Nanobody edits against the tryptophan synthase alpha chain

The starting design is a 121-residue nanobody that finds no well-defined position on its target, the tryptophan synthase alpha chain from Bacillales. All structures and binding effects here are computed predictions and may be mistaken.

Target sequence: MNRIEQTFSILQSNNKKAFIPYILAGDGGLNSLVDRLSILERFGASAIEVGVPFSDPVADGPTIQQAGLRALQNGTTLKGIIAELEKAREIISIPILLMTYLNPIYSYGIDKFVHDIRSAGVDGCIIPDLPIEEEEIITPQLEEAQIELIRLVTLTTPLERVKTISSKGRGFLYTVTVKGITGVRNEYDAKLQQFLKTVKEISPIPVMAGFGISTKEQMAELTEYCDGVIVGSKIVDLFAQNGLSEMEELMSSFKQETKLV

Starting nanobody: QVQLVESGGGLVQAGDSLRLSCAASGLTLSRFTLGWFRQAPGREREFVASISWGGGTTYGTDSVKGRFAISRDNAKNTMYLQMNSLKPEDTAVYYCAAERFGPSLELTIYWGQGTQVTVSS

In silico complex, binder last:
């Protein structure tokens, strides 16, 4: 039983919801990564998503884009990130999820990448540009290393495809925000709640809501329809502003005894 | 400025074929998952077909599968939907879309303006 499955098993047995913060590795310098992971665990994170810097300006909002620029200016590399995660595993007991695009993995070498993240104690991968049809590029290696591939769905994912994706899924199912730029009016509140309810009824694995969540009230509302929340931009912004007290308060309702065994 | 522009729609008879095109400007489609959606009057937008950057395809319903074929031409920065054996139930506004996740795991979707396909019996 890996750390991800163990974490959700404990949360479900206690009727609790998960909080998964996202941070971008190298934002604030790579030498701050272990400290930031430790802070998030102490504040009640159920697992932590660690992003690899990427500078595609058409794909990100301003908060994450600026964090990526700061990380790249600090000279952050995937090899360096993995080395810091190995150090972090000596003091961090909760699951660590690495989020990266395919190109950095290819540059690293797929077999070497999977071996090194396993050795560093990474429990799962999120690879946003890897659709279900192309998963075999890396799934044999991930499965052999017992690293979970976290799969994604959105409001635009057809229900039949949600069924297919969730039935193959391990760990949890990541429901992500849709950001339309042209030609489509966005209506989030009612459609999002209905989508989460439907996905939760279909999915055999925990369902996480990954949206631009910034308040405890939003989290309480969304967790009525899913198993937890993933919070990115607000956490990134709070670290940049040294807003640790606000961060602790934001996360306070998710704090629990986190001994996994 | 990102634009997706559909063309090739129109009025046809049942049994006819149409080929829809969607040309992009302001972005390079090669790294996107591309898709076609349709919306009939009074109905919600429904998924028709998608094609990944690696060429893998997915179709929305069995009635579309086998009759419709999605394709992409990265050199022309264009995607296509070949629609064969058209039925009146295929009447809808057809939208192309291009989607990609950013590092923050926010899905960015660019939508076309839509092209009308009308199939008369």
């Amino acid at each position: 039983m890996n750390r991800i499955e163990q974490t959700f098993s404990i949360l479900q047995s206690n009727n609790k919801k998960a909080f998964i913060p996202y941070i971008l590795a190298g934002d604030g310098g790579l030498n701050s990564l272990v400290d930031r992971l430790s802070i998030l665990e102490r504040f009640g994170a159920s697992a932590i998503e660690v992003g690899v810097p990427f500078s595609d300006p058409v794909a990100d909002g301003p908060t994450i884009q600026q964090a990526g620029l700061r990380a790249l200016q600090n000279g952050t590399t995937l090899k360096g990130i993995i080395a810091e995660l190995e150090k972090a595993r000596e003091i961090i007991s909760i699951p660590i999820l690495l989020m990266t695009y395919l190109n950095p993995i290819y540059s690293y070498g797929i077999d070497k990448f999977v071996h090194d993240i396993r050795s560093a104690g990474v429990d799962g991968c999120i690879i946003p540009d890897l659709p279900i049809e192309e998963e075999e590029i890396i799934t044999p290696q991930l499965e052999e290393a017992q690293i979970e591939l976290i799969r994604l769905v959105t409001l635009t994912t057809p229900l039949e495809r949600v069924k297919t994706i969730s039935s193959k899924g391990r760990g949890f199912l990541y429901t992500v925000t849709v950001k339309g730029i042209t030609g489509v009016r966005n209506e989030y509140d009612a459609k999002l709640q209905q989508f989460l309810k439907t996905v939760k009824e279909i999915s055999p694995i925990p369902v996480m809501a990954g949206f631009g969540i910034s308040t405890k009230e939003q989290m309480a509302e969304l967790t009525e329809y899913c198993d937890g929340v993933i919070v990115g931009s607000k956490i990134v912004d709070l670290f940049a502003q040294n807003g640790l007290s606000e961060m602790e308060e934001l996360m306070s309702s998710f704090k629990q005894e986190t001994k996994l065994v | 400025q990102v634009q997706l522009v559909e063309s090739g729609g129109g009025l046809v008879q049942a049994g006819d074929s149409l080929r829809l095109s969607c040309a992009a400007s302001g972005l390079t489609l090669s790294r996107f998952t591309l898709g076609w959606f349709r919306q009939a009057p009074g109905r919600e937008r429904e998924f028709v077909a998608s094609i990944s950057w690696g060429g893998g395809t997915t179709y929305g319903t069995d009635s579309v599968k086998g009759r419709f074929a999605i394709s992409r031409d990265n050199a022309k920065n264009t995607m296509y939907l070949q629609m064969n054996s058209l039925k009146p139930e295929d009447t809808a506004v057809y939208y192309c879309a291009a989607e990609r996740f950013g590092p923050s795991l926010e899905l960015t979707i660019y939508w076309g303006q839509g092209t009308q396909v009308t199939v008369s019996s």

Residues are numbered sequentially along each chain, not by an antibody scheme. Each candidate is built on and compared with the working design, the best so far.

What does Gly56Asp + Leu105Ala do, adding charge to CDR2 and trimming CDR3 where neither residue has known partners? It is predicted to weaken binding. The nanobody remains unplaced, so no contacts explain why.

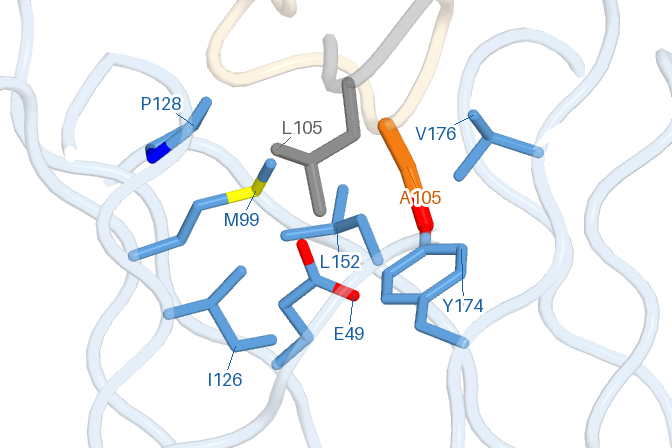
Leu105Ala with target Met99, Ile126 and Leu152; close-ups show old side chains in gray, new ones in orange and target residues in blue. Dashes in these pictures mark polar contacts in a single prediction; a bond that most other predictions lack is treated as absent in the text.

How about Gly54Asp in CDR2 with Leu105Val + Leu107Ile in CDR3, again without established contacts? This candidate is predicted to bind worse. No reliable pose emerges to suggest a cause.

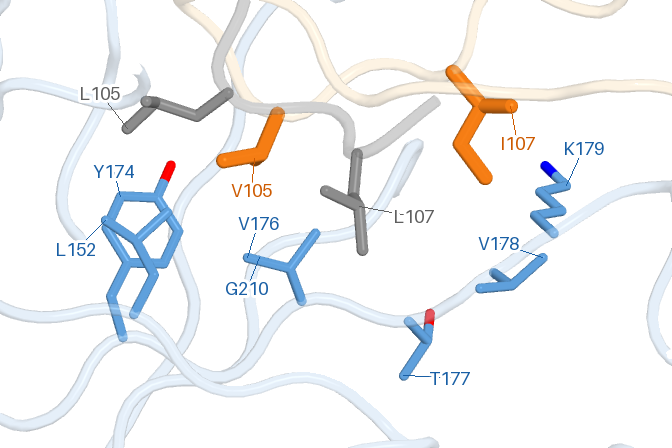
Leu105Val + Leu107Ile with target Leu152, Tyr174 and Val178.

What if two serines without defined partners grow, through Ser52Met in CDR2 and Ser104Arg in CDR3? The modelled interaction gets weaker. Placement stays uncertain, as does the reason.

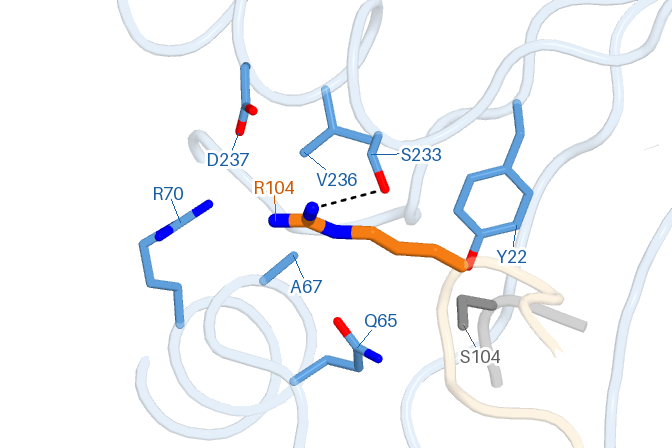
Ser104Arg with target Tyr22, Gln65 and Asp237.

What comes of Arg100Met + Pro103Ser + Ser104Ala, all in the still unplaced CDR3? The combination is predicted to improve binding and becomes the working design, now with a clear pose. Met100 rests on target Ala59, and Ala104 on target Ile64. Ser103 hydrogen-bonds to target Tyr22, Asp60 and Tyr101. Serine offers a hydroxyl and a backbone NH that proline lacks, which may anchor the loop, though the edits share the credit.

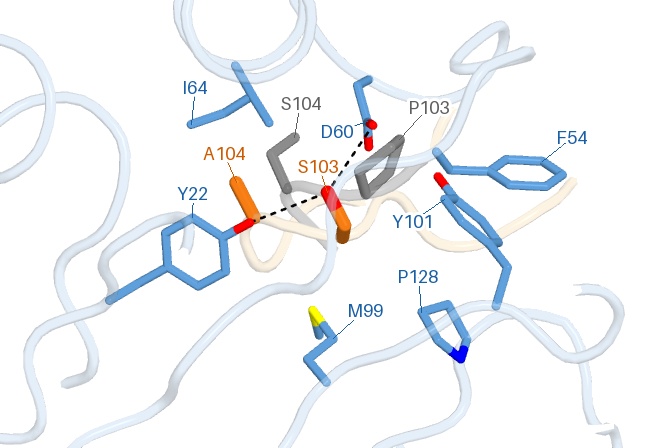
Pro103Ser + Ser104Ala with target Tyr22, Asp60, Ile64 and Tyr101.

Now consider Trp53Arg + Gly54Phe in CDR2. Trp53 lies against target Leu102, Pro131, Glu134 and Ile137, while Gly54's backbone bonds to Glu134. What follows? Predicted binding is essentially unchanged, and the working design stays. Arg53 forms a salt bridge with target Asp129, and Phe54 covers much of the tryptophan's former patch. One ring may simply be standing in for another.

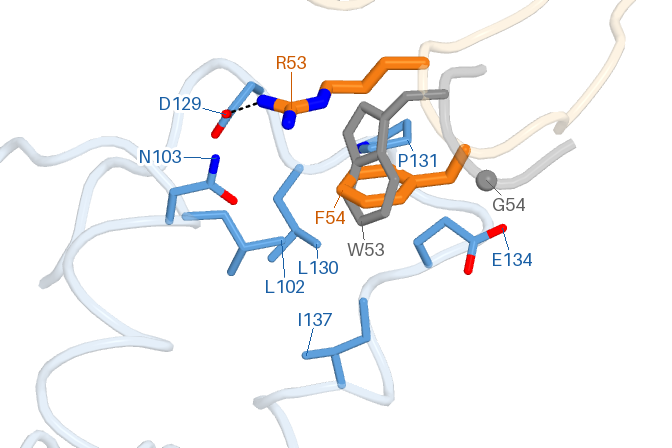
Trp53Arg + Gly54Phe with target Leu102, Asp129, Pro131 and Glu134.

In CDR1, Arg31 makes a salt bridge with target Asp56, while CDR3's Gly102 just grazes target Ala59, Asp60 and Tyr101. How does Arg31Leu + Gly102Asn fare? It is computed to be unfavorable. The pose becomes uncertain; perhaps position 102 lacks room for a side chain, but either edit could be responsible.

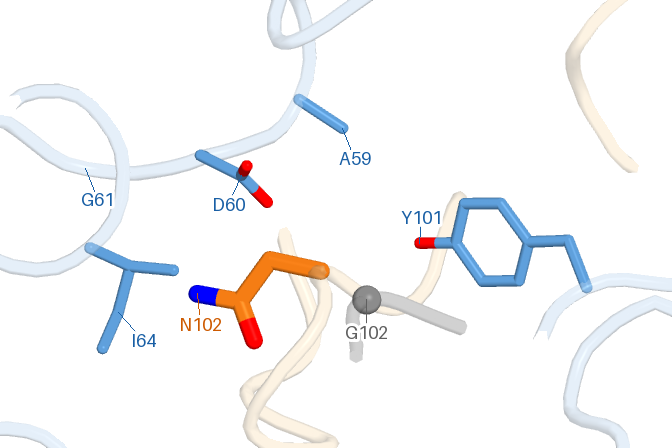
Gly102Asn with target Ala59, Asp60 and Tyr101.

What about Gly54Asn + Thr58Ser + Glu106Gln? Gly54 bonds to target Glu134, Thr58 to Glu133 and Arg161, and Glu106 pairs with Lys179. The edits are predicted to impair binding, and the nanobody no longer settles. Neutral glutamine cannot keep the salt bridge, one possible contributor.

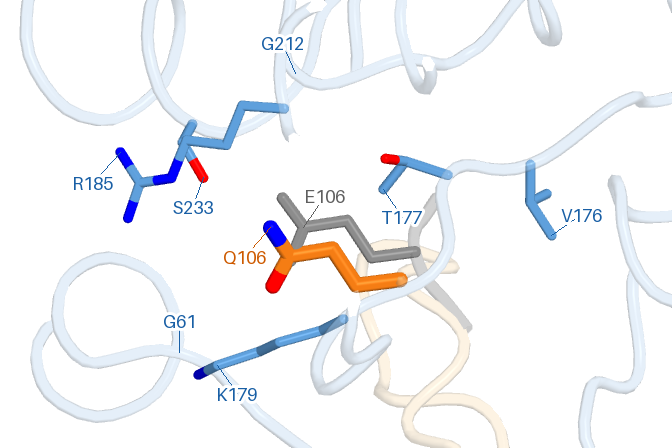
Glu106Gln with target Thr177, Lys179 and Arg185.

Arg31 pairs with target Asp56, Ser52 hydrogen-bonds to Glu134, and Leu107 lies on Thr154 and Val178 while bonding backbone to backbone with Thr177 and Lys179. What does Arg31Asn + Ser52Leu + Leu107Val bring? Binding is predicted to weaken, with no dependable pose. Leucine lacks serine's hydroxyl and valine has less reach than leucine, so either loss could matter.

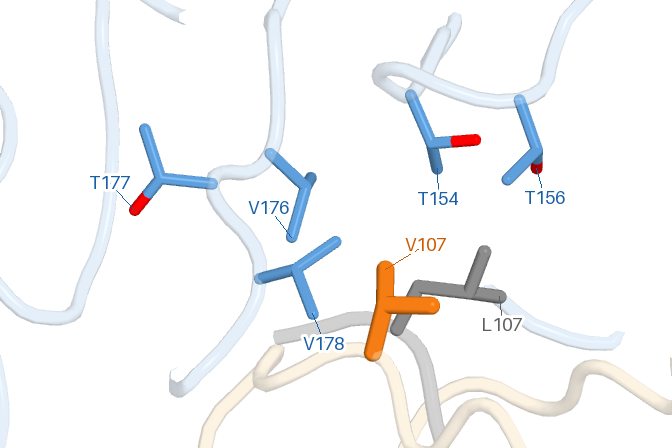
Leu107Val with target Thr154, Thr177 and Val178.

What happens with Ser103Arg + Ala104Val, where serine bonds to target Tyr22, Asp60 and Tyr101 and alanine touches Ile64? The candidate is predicted to bind worse and loses its defined position. The larger side chains may crowd a closely fitted turn.

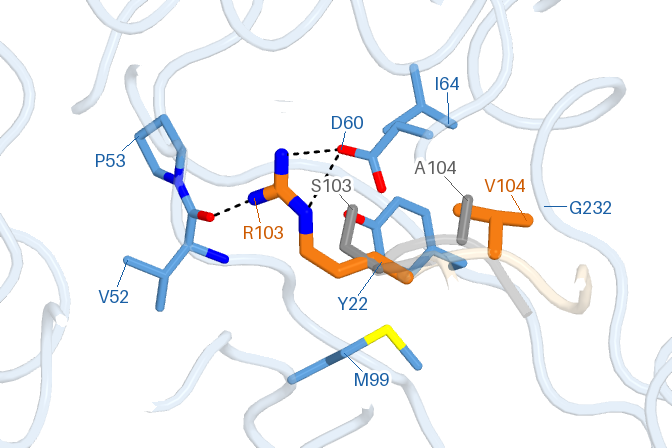
Ser103Arg + Ala104Val with target Tyr22, Asp60 and Ile64.

Take Gly54Phe + Gly55Arg + Phe101Tyr. Both glycines sit by target Glu134, and Phe101 nestles against target Pro128, Leu152, Thr154 and Val176. Which way does this go? The modelled interaction gets much stronger, making this the working design. Phe54 covers target Leu102, Pro131, Glu134 and Ile137, this time with Trp53 retained. Arg55 bonds through its backbone to Glu134 and forms a salt bridge with Glu136. The binder's Tyr101 keeps most of its packing and adds a backbone bond to the target's Tyr101. Extra hydrophobic cover and a positive charge plausibly suit this greasy patch bordered by acids, although no edit is isolated.

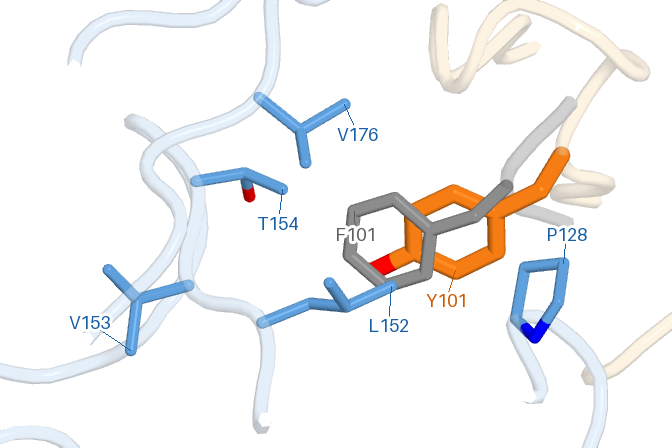
Phe101Tyr with target Pro128, Leu152, Thr154 and Val176.

With Phe54 on that patch and Ala104 against target Ile64, what does Phe54Ile + Ala104Ser do? It is computed to be unfavorable. Ile54 keeps the same partners and adds target Leu130, and Ser104 still touches Ile64, but binder Gly56 loses its bond to Glu134. The contacts explain little; a flat ring at 54 or a nonpolar group at 104 may fit better.

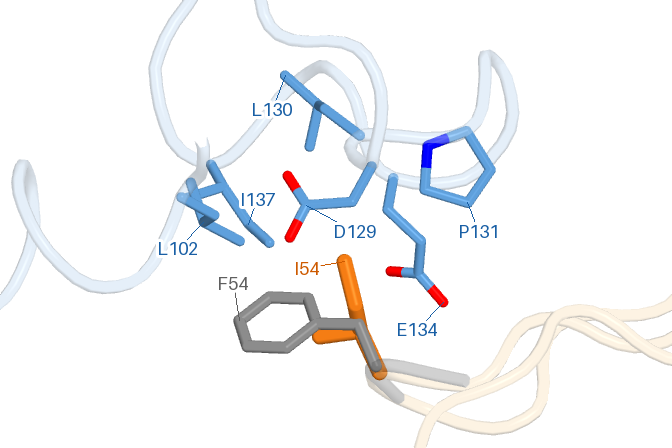
Phe54Ile with target Leu102, Leu130, Pro131 and Ile137.

How does Tyr59His + Tyr101His + Leu107Trp compare? Binder Tyr59 contacts target Glu160 and Arg161, binder Tyr101 lies on Pro128, Leu152 and Val176, and Leu107 on Thr154 and Val178. The set is predicted to impair binding. His59 bonds to Arg161 instead of Glu160. His101 leaves Leu152 and Val176, Trp107 moves onto them, and binder Leu105 loses touch with target Ile126 and Pro128. The bulky tryptophan and more polar histidine may disturb how CDR3 fills this hydrophobic surface.

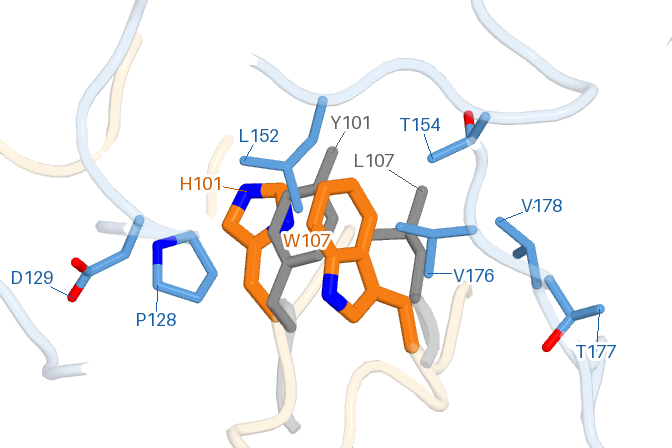
Leu107Trp + Tyr101His with target Pro128, Asp129, Leu152 and Val176.

Ser52 and Thr57 both hydrogen-bond to target Glu134, and Ser103's hydroxyl bonds to Asp60. What results from Ser52Glu + Thr57Ile + Ser103Leu? This candidate is predicted to bind far worse, with no trustworthy pose. Removing these hydroxyls and putting a negative charge near Glu134 probably both hurt.

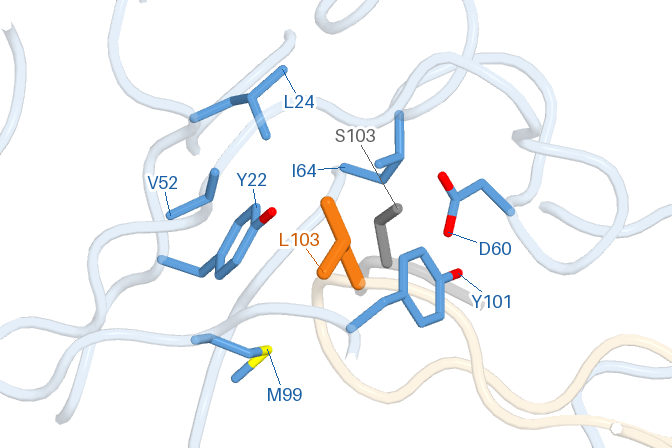
Ser103Leu with target Tyr22, Asp60 and Met99.

What of Arg31Gly + Thr57Ser, where arginine pairs with target Asp56 and threonine contacts Glu133 and Glu134? The pair is predicted to strengthen binding and is carried forward. Gly31 has no lasting partner, while Ser57 preserves threonine's contacts. Elsewhere, binder Asp62 gains a backbone bond to target Glu160, and binder Thr108 bonds to target Ala59's backbone. The salt bridge appears dispensable, and a small resettling may account for the gain.

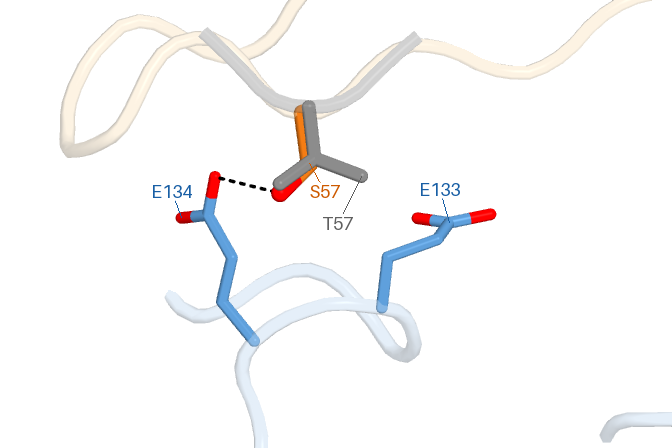
Thr57Ser with target Glu133 and Glu134.

Ser52 and Gly56 bond to target Glu134, and Gly102's backbone to target Tyr101. Where does Ser52Ile + Gly56Ala + Gly102His lead? The modelled interaction gets much weaker, and the pose is no longer clear. Added bulk at these close approaches may prevent the hydrogen bonds from forming.

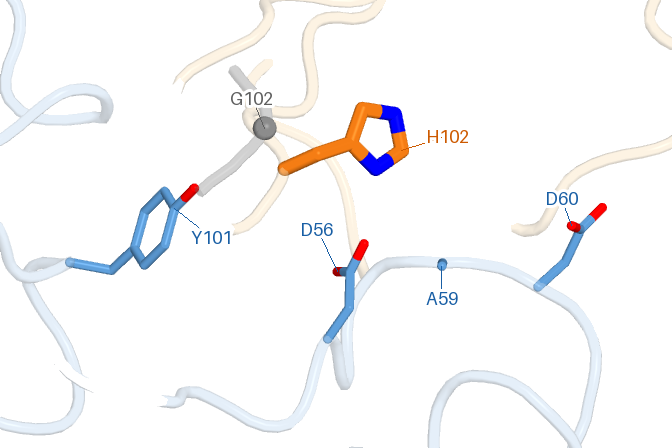
Gly102His with target Ala59, Asp60 and Tyr101.

The best design overall carries Arg31Gly + Gly54Phe + Gly55Arg + Thr57Ser + Arg100Met + Phe101Tyr + Pro103Ser + Ser104Ala. It has a well-defined interface and is predicted to bind far better than the start.

Final nanobody: QVQLVESGGGLVQAGDSLRLSCAASGLTLSGFTLGWFRQAPGREREFVASISWFRGSTYGTDSVKGRFAISRDNAKNTMYLQMNSLKPEDTAVYYCAAEMYGSALELTIYWGQGTQVTVSS

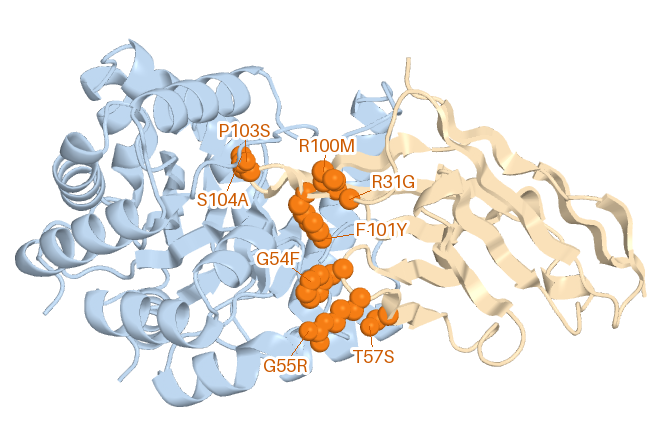
The whole final complex, with the target pale blue, the binder pale orange and side chains that differ from the start as orange spheres.

What does this target want? In CDR3, the predictions favor Met100 on target Ala59, a six-membered aromatic ring at 101, and leucines at 105 and 107 on the hydrophobic surface around target Leu152 and Val178. Between them they favor a compact turn of Gly102, Ser103 and Ala104, with the serine bonding to target Asp60, and a negative Glu106 facing target Lys179. In CDR2, they favor aromatics at 53 and 54 over target Leu102, arginine at 55 near the acidic edge, and small hydrogen-bonding residues at 52, 56 and 57 around target Glu134.

The predictions disfavor bulk at binder positions 52, 102 and 103, shorter side chains at 105, and added negative charge in CDR2. Because the edits came in groups, these preferences are inferences rather than separately tested effects.